Designing an antibody against MazG

A binder for this site on MazG, a nucleoside triphosphate pyrophosphohydrolase from Eubacteriales, faces a mixed chemical problem. The surface is mostly helical and rich in acidic side chains, with lysines and hydrophobic residues among them. Covering nonpolar groups can pay, but burying a charge without a partner is costly.

Target sequence: MSPLSRSYKIQKRAAEVGFDWPDVEGAILKIKEELLEFTEEYDNNDADKMEAEFGDLLFALVNMARFLKINPDVALNRTINKFIDRFEYIENNSTKDLKHMTLTEMDELWEKSKFQ

Starting antibody Fv: VH: QVQLVQSGAEVKKPGASVKVSCKASGYRSTPGEIHWVRQAPGQGLEWMGTILFILGETNYAQKFQGRVSMTRDTSTSTVYMELSSLRYEDTAVYYCARFRLVKPGYYSYESYGYLDYWGQGTLVTVSS VL: QSVLTQPASVSGSPGQSITISCTGTSSYDIGDDYISWYQQHPGKAPKLMIYEDSKRASGVSSRFSGSKSGNTASLTISGLQAEDEADYYCFSGAFGEDAVFGGGTKLTVL

This is the structural model for those sequences.
Amino acid sequence: MSPLSRSYKIQKRAAEVGFDWPDVEGAILKIKEELLEFTEEYDNNDADKMEAEFGDLLFALVNMARFLKINPDVALNRTINKFIDRFEYIENNSTKDLKHMTLTEMDELWEKSKFQ
Amino acid sequence: QVQLVQSGAEVKKPGASVKVSCKASGYRSTPGEIHWVRQAPGQGLEWMGTILFILGETNYAQKFQGRVSMTRDTSTSTVYMELSSLRYEDTAVYYCARFRLVKPGYYSYESYGYLDYWGQGTLVTVSS
Amino acid sequence: QSVLTQPASVSGSPGQSITISCTGTSSYDIGDDYISWYQQHPGKAPKLMIYEDSKRASGVSSRFSGSKSGNTASLTISGLQAEDEADYYCFSGAFGEDAVFGGGTKLTVL
Repeated sequence: MSPLSRSYKIQKRAAEVGFDWPDVEGAILKIKEELLEFTEEYDNNDADKMEAEFGDLLFALVNMARFLKINPDVALNRTINKFIDRFEYIENNSTKDLKHMTLTEMDELWEKSKFQ
Repeated sequence: QVQLVQSGAEVKKPGASVKVSCKASGYRSTPGEIHWVRQAPGQGLEWMGTILFILGETNYAQKFQGRVSMTRDTSTSTVYMELSSLRYEDTAVYYCARFRLVKPGYYSYESYGYLDYWGQGTLVTVSS
Repeated sequence: QSVLTQPASVSGSPGQSITISCTGTSSYDIGDDYISWYQQHPGKAPKLMIYEDSKRASGVSSRFSGSKSGNTASLTISGLQAEDEADYYCFSGAFGEDAVFGGGTKLTVL
């Protein structure tokens, strides 16, 4: 079971016994809090604490998904597939080796890929 | 070591606007949530509002709603506070300060915090 | 007027202990808040002394302590010294919500 699905399932179990916010607004506020906490650990250059806060951020995003009945694995896979398709467009429509392209040149092909 | 460096003193006429900057500096310095606080001569500290740097989200004290605007520039790690329609009573030292969270229980609605670093202050004088 | 009430002034002699109070109202109870305390010398920015009701900020003397009971937070300074003469403010603020400072207390060392 993926970590996203495991998070969703454990949060649902907790909610069944009343360990939850009353609505999605609590989850949204928590996401903002975890972003702030991550930046605090980034400023401290503490790798272990940054990883912990990043995990907390991912967990908070899953909470929001759960309130909104979004499957977080499905949602992330949709973005992954979109990225792959657009990057393949860059590879297939480049006139030179990708390592010789500037970021600007690749960005132009990326934008064109949106209309395919 | 985080430092908050503010722009220099300003003299303004009634009805004008002032824009004060607050720049976070130091290794990997990120402003976080910045609070703006002012202090009129001989008076206490007065909270004006906040900006959450990473999202640009703001929250203003009701007293200043409609006259204050807080913005940020992500490329320079700088926040700005602009106060418009200045009056004589807006003469004050304006401080920026960085907010840090105190972490309560996971599903708590209220996450209290404190202001760990302060800018040096910017004197704004409103006079004819 | 602030919803956090502090005495306007307190005084003490060197070596004594003093306490500065910070009290909420009936409609603004601070019992579940986390209160912080700031020291301000003339012409200087405020400095964090106490956070989470009772934790000392880095580099702050153990002569400073904080507590909270019911709707009142307290800052206690023991072994009072001349450099403690300053203004002191309490603060309550939650992420994403309005914050407030107490009215401030001028400490005089006699």

Residues are numbered sequentially along each chain, not by an antibody scheme. All structures and all changes in binding are computed, and none has been checked by measurement. Each step is compared with the parent, the best design up to that point.

Step 1. The starting design has no reliable placement on the target, so neither heavy-chain R100 nor Y107, both in CDR-H3, has known contacts. Is it correct to say that R100K + Y107S is predicted to outperform the parent? Result: No, it is predicted to underperform, and both mutations are dropped. The variant also lacks a reliable placement. Giving up a guanidinium group and an aromatic ring may remove useful binding surface, but there are no contacts to confirm this.

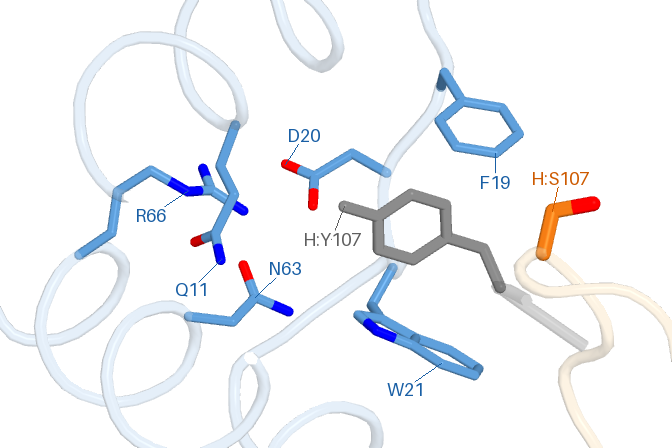
Heavy-chain Y107S near target F19, D20, W21 and N63, with the old side chain gray, the new one orange and target residues blue. Here and below, any dashes link polar atoms that lie close in one sampled model; the discussion ignores those that don't recur across predictions.

Step 2. Heavy-chain T30 in CDR-H1 and light-chain E97 in CDR-L3 likewise have no defined partners. Does T30F + E97R cost anything in predicted binding? Result: No, it gains, and this variant becomes the parent. The antibody now settles onto the target. Heavy-chain F30 lies against target T39 and D43, and its backbone hydrogen-bonds to D43, while light-chain R97 finds no lasting partner. The ring may anchor the loop, and the charge reversal may suit an acidic surface from a distance, but their effects cannot be separated.

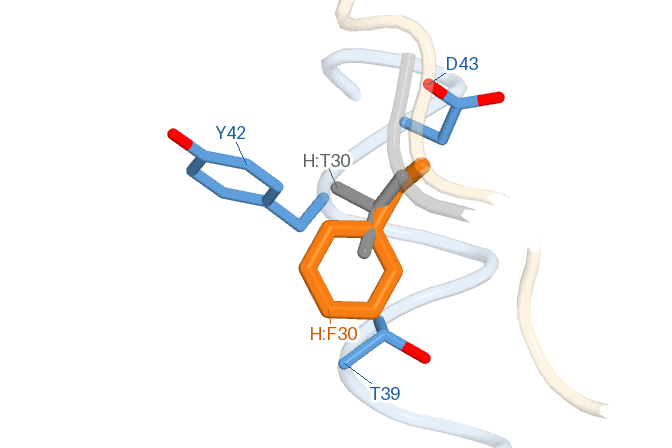
Heavy-chain T30F beside target T39, Y42 and D43.

Step 3. Heavy-chain L101 in CDR-H3 rests against target E33, L36 and E37. Does L101R improve predicted binding? Result: No, it is far worse, and the parent stays. The complex can no longer be modelled with confidence. Arginine looks like a natural partner for the glutamates, but in this parent it may not make up for losing leucine's nonpolar contact with target L36.

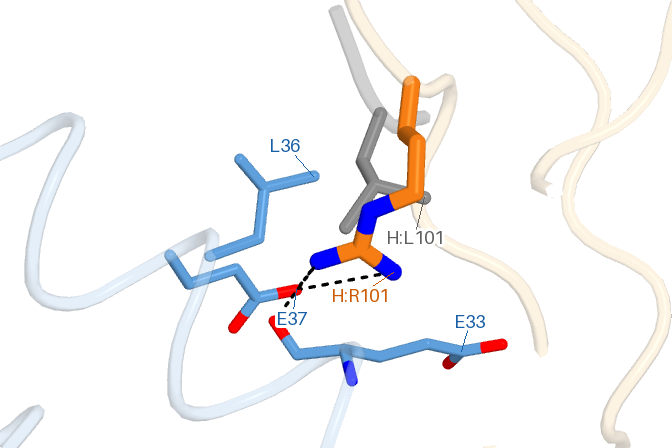
Heavy-chain L101R with target E33, L36 and E37.

Step 4. Heavy-chain L101 has the same neighbors, while heavy-chain Y106 contacts target W21, K30 and F59 and makes a backbone hydrogen bond to K30. Is L101Y + Y106S expected to outperform the parent? Result: No, it is predicted to fall far behind and is discarded. The binding arrangement becomes uncertain. Serine cannot fill a tyrosine's place against an aromatic patch, and tyrosine may fit poorly at 101, so either mutation could be responsible.

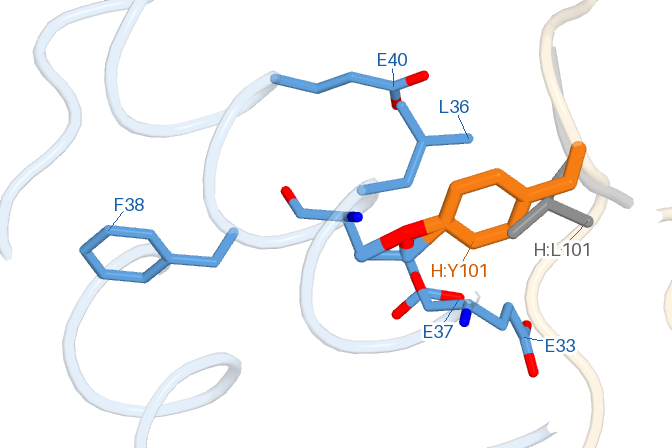
Heavy-chain L101Y near target E33, L36, E37, F38 and E40.

Step 5. Heavy-chain Y27 in CDR-H1 touches target N45. Does Y27N carry a cost in predicted binding? Result: No, binding is predicted to improve, and Y27N joins the parent. Heavy-chain N27 makes no consistent contact, and neighboring R28 loses its contact with target Y42. These losses do not explain the gain, though they suggest that the ring at 27 is dispensable.

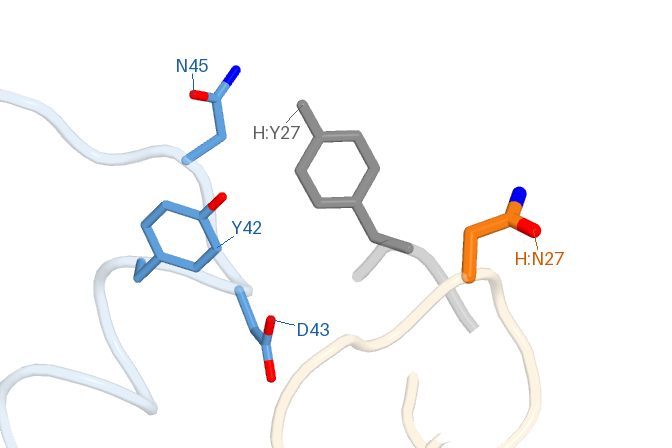
Heavy-chain Y27N near target Y42, D43 and N45.

Step 6. Heavy-chain F99 in CDR-H3 only grazes target E40, heavy-chain L101 meets target E33, L36 and E37, and light-chain A57 in CDR-L2 has no regular partner. Does F99W + L101R + A57P raise predicted binding? Result: No, it falls sharply, and none of the mutations is kept. No dependable model of the complex emerges, so contacts cannot show whether the larger ring, the new charge or the rigid proline matters most.

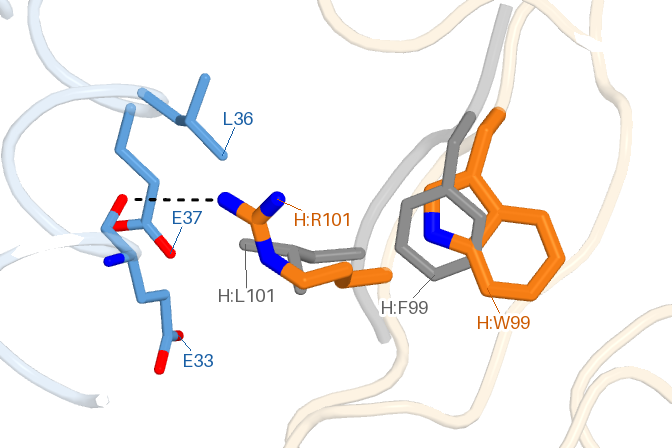
Heavy-chain F99W + L101R beside target E33, L36 and E37.

Step 7. Heavy-chain F99 again skims target E40, and L101 sits on target E33, L36 and E37. Is F99W + L101R, with the light chain left alone, predicted to outperform the parent? Result: No, it is predicted to underperform by a wide margin and is set aside. Its placement is again unresolved. The proline of step 6 is therefore not needed for a large loss, and tryptophan by itself does not make room for a useful arginine.

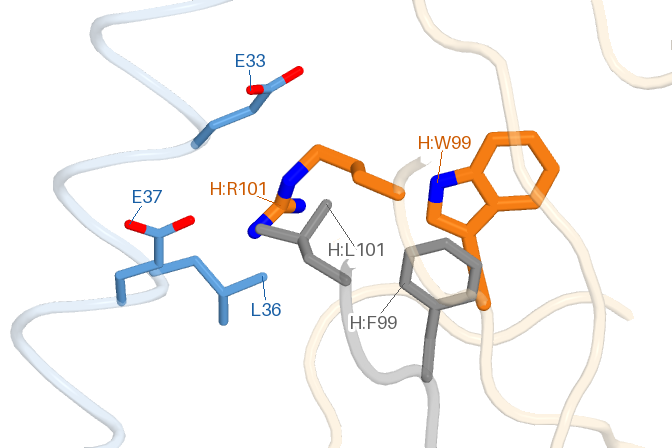
Heavy-chain F99W + L101R with target E33, L36 and E37.

Step 8. Heavy-chain E33 in CDR-H1 brushes target L36, which heavy-chain L101 also contacts, along with target E33 and E37. Does heavy-chain E33L + L101R cost any predicted binding? Result: Yes, a great deal, and the parent stands. This time the complex is defined. Heavy-chain L33 lies against target L36, and R101 forms salt bridges with target E33 and E37, though close to the positive charge of target K30. That repulsion and the cost of stripping water from charged groups may outweigh the bridges here.

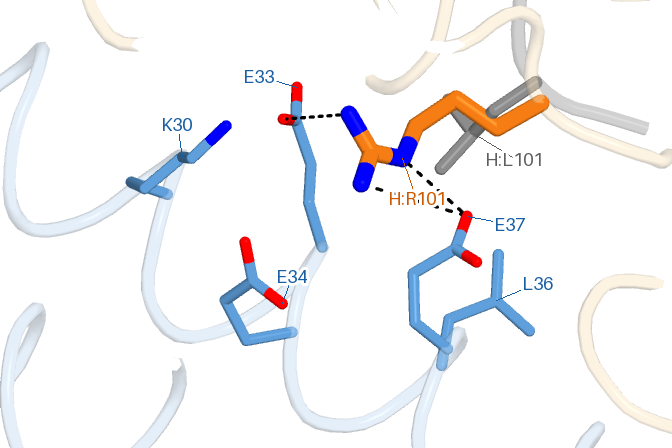
Heavy-chain L101R among target K30, E33, E34, L36 and E37.

Step 9. Light-chain D32 in CDR-L1 has no persistent target contact, and heavy-chain L101 still covers target E33, L36 and E37. Is predicted binding better with heavy-chain L101R + light-chain D32Y? Result: No, it is much worse, and the pair is dropped. The antibody has no clear position on the target. The outcome resembles step 3, with no sign that the added tyrosine compensates.

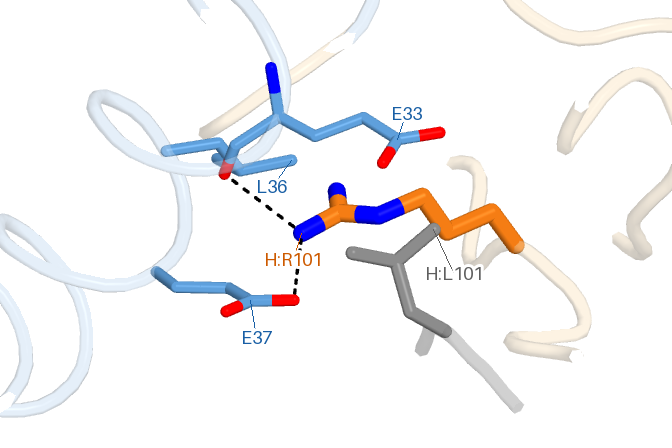
Heavy-chain L101R next to target E33, L36 and E37.

Step 10. Heavy-chain R28 touches target D43 and hydrogen-bonds to N44. Heavy-chain F30 lies against target T39, Y42 and D43, with a backbone hydrogen bond to D43. Is R28D + F30Y expected to outperform the parent? Result: No, it is predicted to do far worse and is not kept. Heavy-chain D28 still touches target D43 but loses the bond to N44, while Y30 retains only T39 and the backbone bond. Elsewhere, heavy-chain R100 gains contact with target E40, and Y107 loses contact with target N63. Placing one carboxylate beside another is a likely penalty, although the added hydroxyl may also hurt.

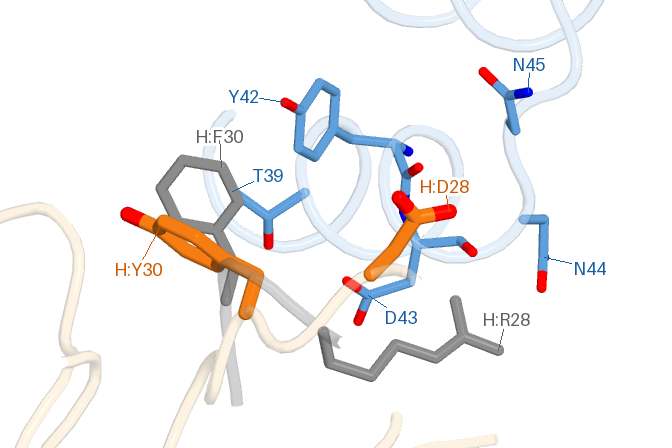
Heavy-chain R28D + F30Y near target T39, Y42, D43, N44 and N45.

Step 11. The parent has acquired Y27N since step 3, and heavy-chain L101 still contacts target E33, L36 and E37. Does L101R alone cost predicted binding in this setting? Result: Yes, the loss is large, and the parent is unchanged. The modelled placement is once more unreliable, so Y27N does not appear to help the antibody accommodate arginine.

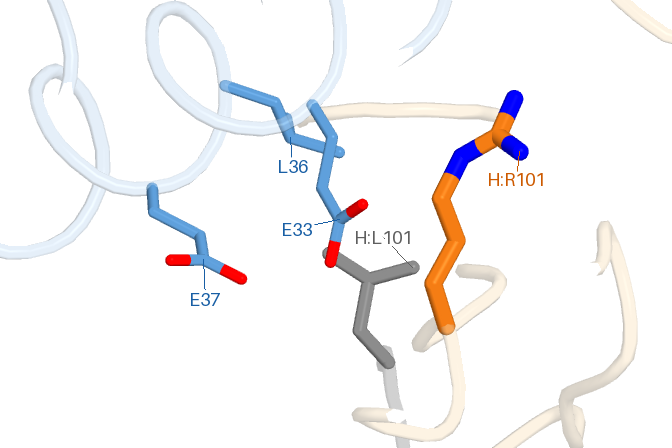
Heavy-chain L101R alongside target E33, L36 and E37.

Step 12. Heavy-chain R28 contacts target D43 and bonds to N44, while light-chain F95 in CDR-L3 spans target L29, K32, E33 and L36. Does R28Y + F95L strengthen predicted binding? Result: No, it weakens it, and both mutations are discarded. Heavy-chain Y28 keeps target D43 but loses the N44 bond, and light-chain L95 no longer reaches target L36. Heavy-chain Y106 gains a hydrogen bond to target N63. The lost positive charge, the reduced hydrophobic coverage or both could account for the decline.

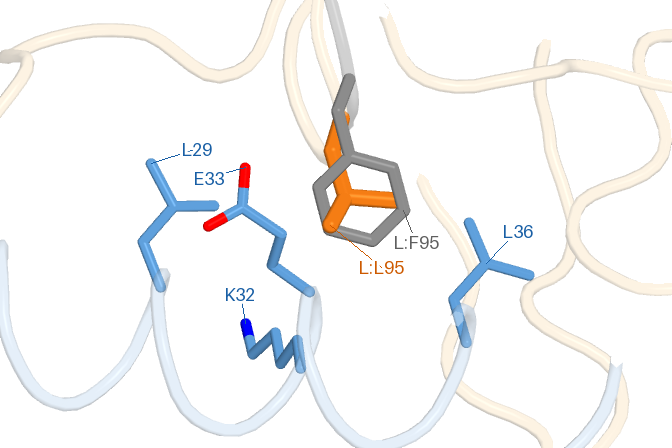
Light-chain F95L against target L29, K32, E33 and L36.

Step 13. Heavy-chain E33 lightly touches target L36, F99 grazes target E40, and L101 rests on target E33, L36 and E37. Is heavy-chain E33L + F99W + L101R predicted to outperform the parent? Result: Yes, by a wide margin, and it becomes the parent. Heavy-chain L33 and W99 both cover target L36. R101 forms salt bridges with target E33, E34, E37 and E53, though it remains near target K30. That lysine gains hydrogen bonds from heavy-chain S111 and the G105 backbone while losing the one from the Y106 backbone, and heavy-chain L55 gains contact with target K32. Plausibly, L33 and W99 together take over leucine's hydrophobic role, freeing arginine to engage the acidic cluster. Steps 7 and 8 show that neither suffices as its sole companion. E33L + F99W is never tested without L101R, so arginine's own share is unknown.

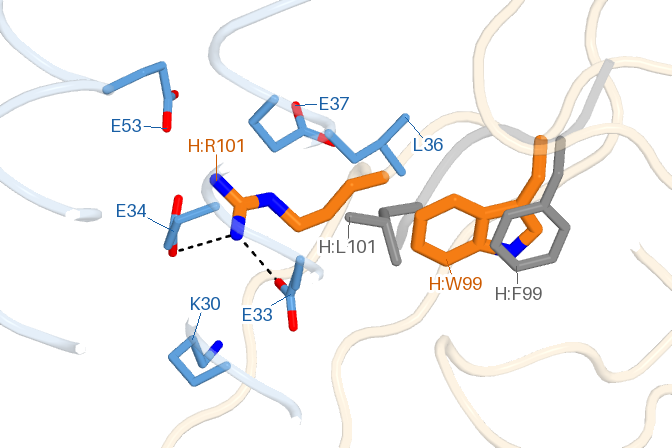
Heavy-chain F99W + L101R among target K30, E33, E34, L36, E37 and E53.

Step 14. Light-chain D32 still has no stable target partner. Does D32Y cost anything in predicted binding? Result: No, binding is predicted to hold about level, and the parent is retained. Light-chain Y32 makes no lasting contact either, which probably explains why the swap matters so little.

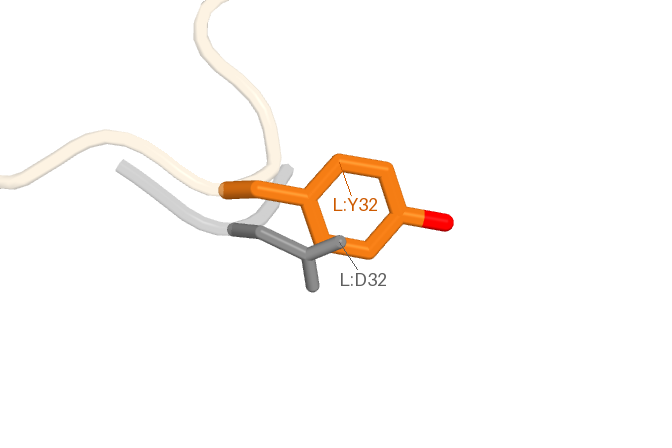
Light-chain D32Y, with no target residue close enough to be drawn.

The best design is the one from step 13, carrying heavy-chain Y27N + T30F + E33L + F99W + L101R and light-chain E97R. It is predicted to bind far better than the start, with a confidently modelled interface.

Final design: VH: QVQLVQSGAEVKKPGASVKVSCKASGNRSFPGLIHWVRQAPGQGLEWMGTILFILGETNYAQKFQGRVSMTRDTSTSTVYMELSSLRYEDTAVYYCARWRRVKPGYYSYESYGYLDYWGQGTLVTVSS VL: QSVLTQPASVSGSPGQSITISCTGTSSYDIGDDYISWYQQHPGKAPKLMIYEDSKRASGVSSRFSGSKSGNTASLTISGLQAEDEADYYCFSGAFGRDAVFGGGTKLTVL

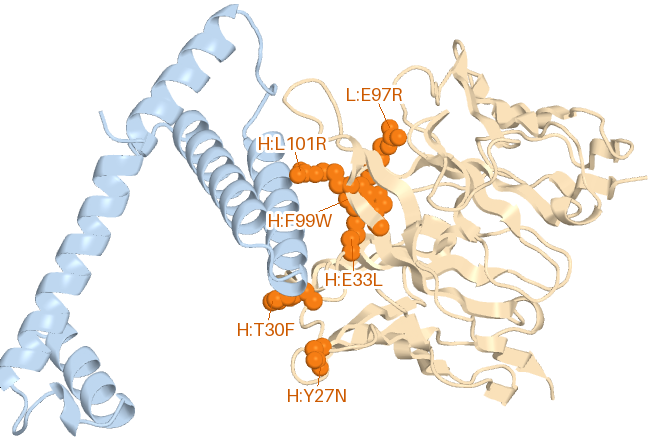
The whole final complex, with the target pale blue, the binder pale orange and side chains that differ from the start as orange spheres.

For this target, the predictions favor hydrophobic coverage of L36 with charge pairing around it. Heavy-chain L33, L52 and W99 and light-chain F95 surround target L36, while heavy-chain I54 and L55 cover target L35. Aromatic residues occupy the flanks: heavy-chain F30 against target T39, Y42 and D43, and heavy-chain Y106 and Y107 around target W21, with hydrogen bonds to N63.

The favored partners for the target's acids are arginines: heavy-chain R28 for E40 and D43, R98 for E40, R100 for E37, and R101 for the cluster of E33, E34, E37 and E53. Target K32 pairs with heavy-chain E57, and target K30 with neutral hydrogen-bond acceptors. Several of these positions are never varied, so their roles rest on the model alone.

The predictions disfavor arginine at heavy-chain 101 unless both L33 and W99 accompany it. They also argue for caution about an acid at heavy-chain 28 and about shrinking heavy-chain Y106, Y107 or light-chain F95, although each of these is tested only alongside another mutation.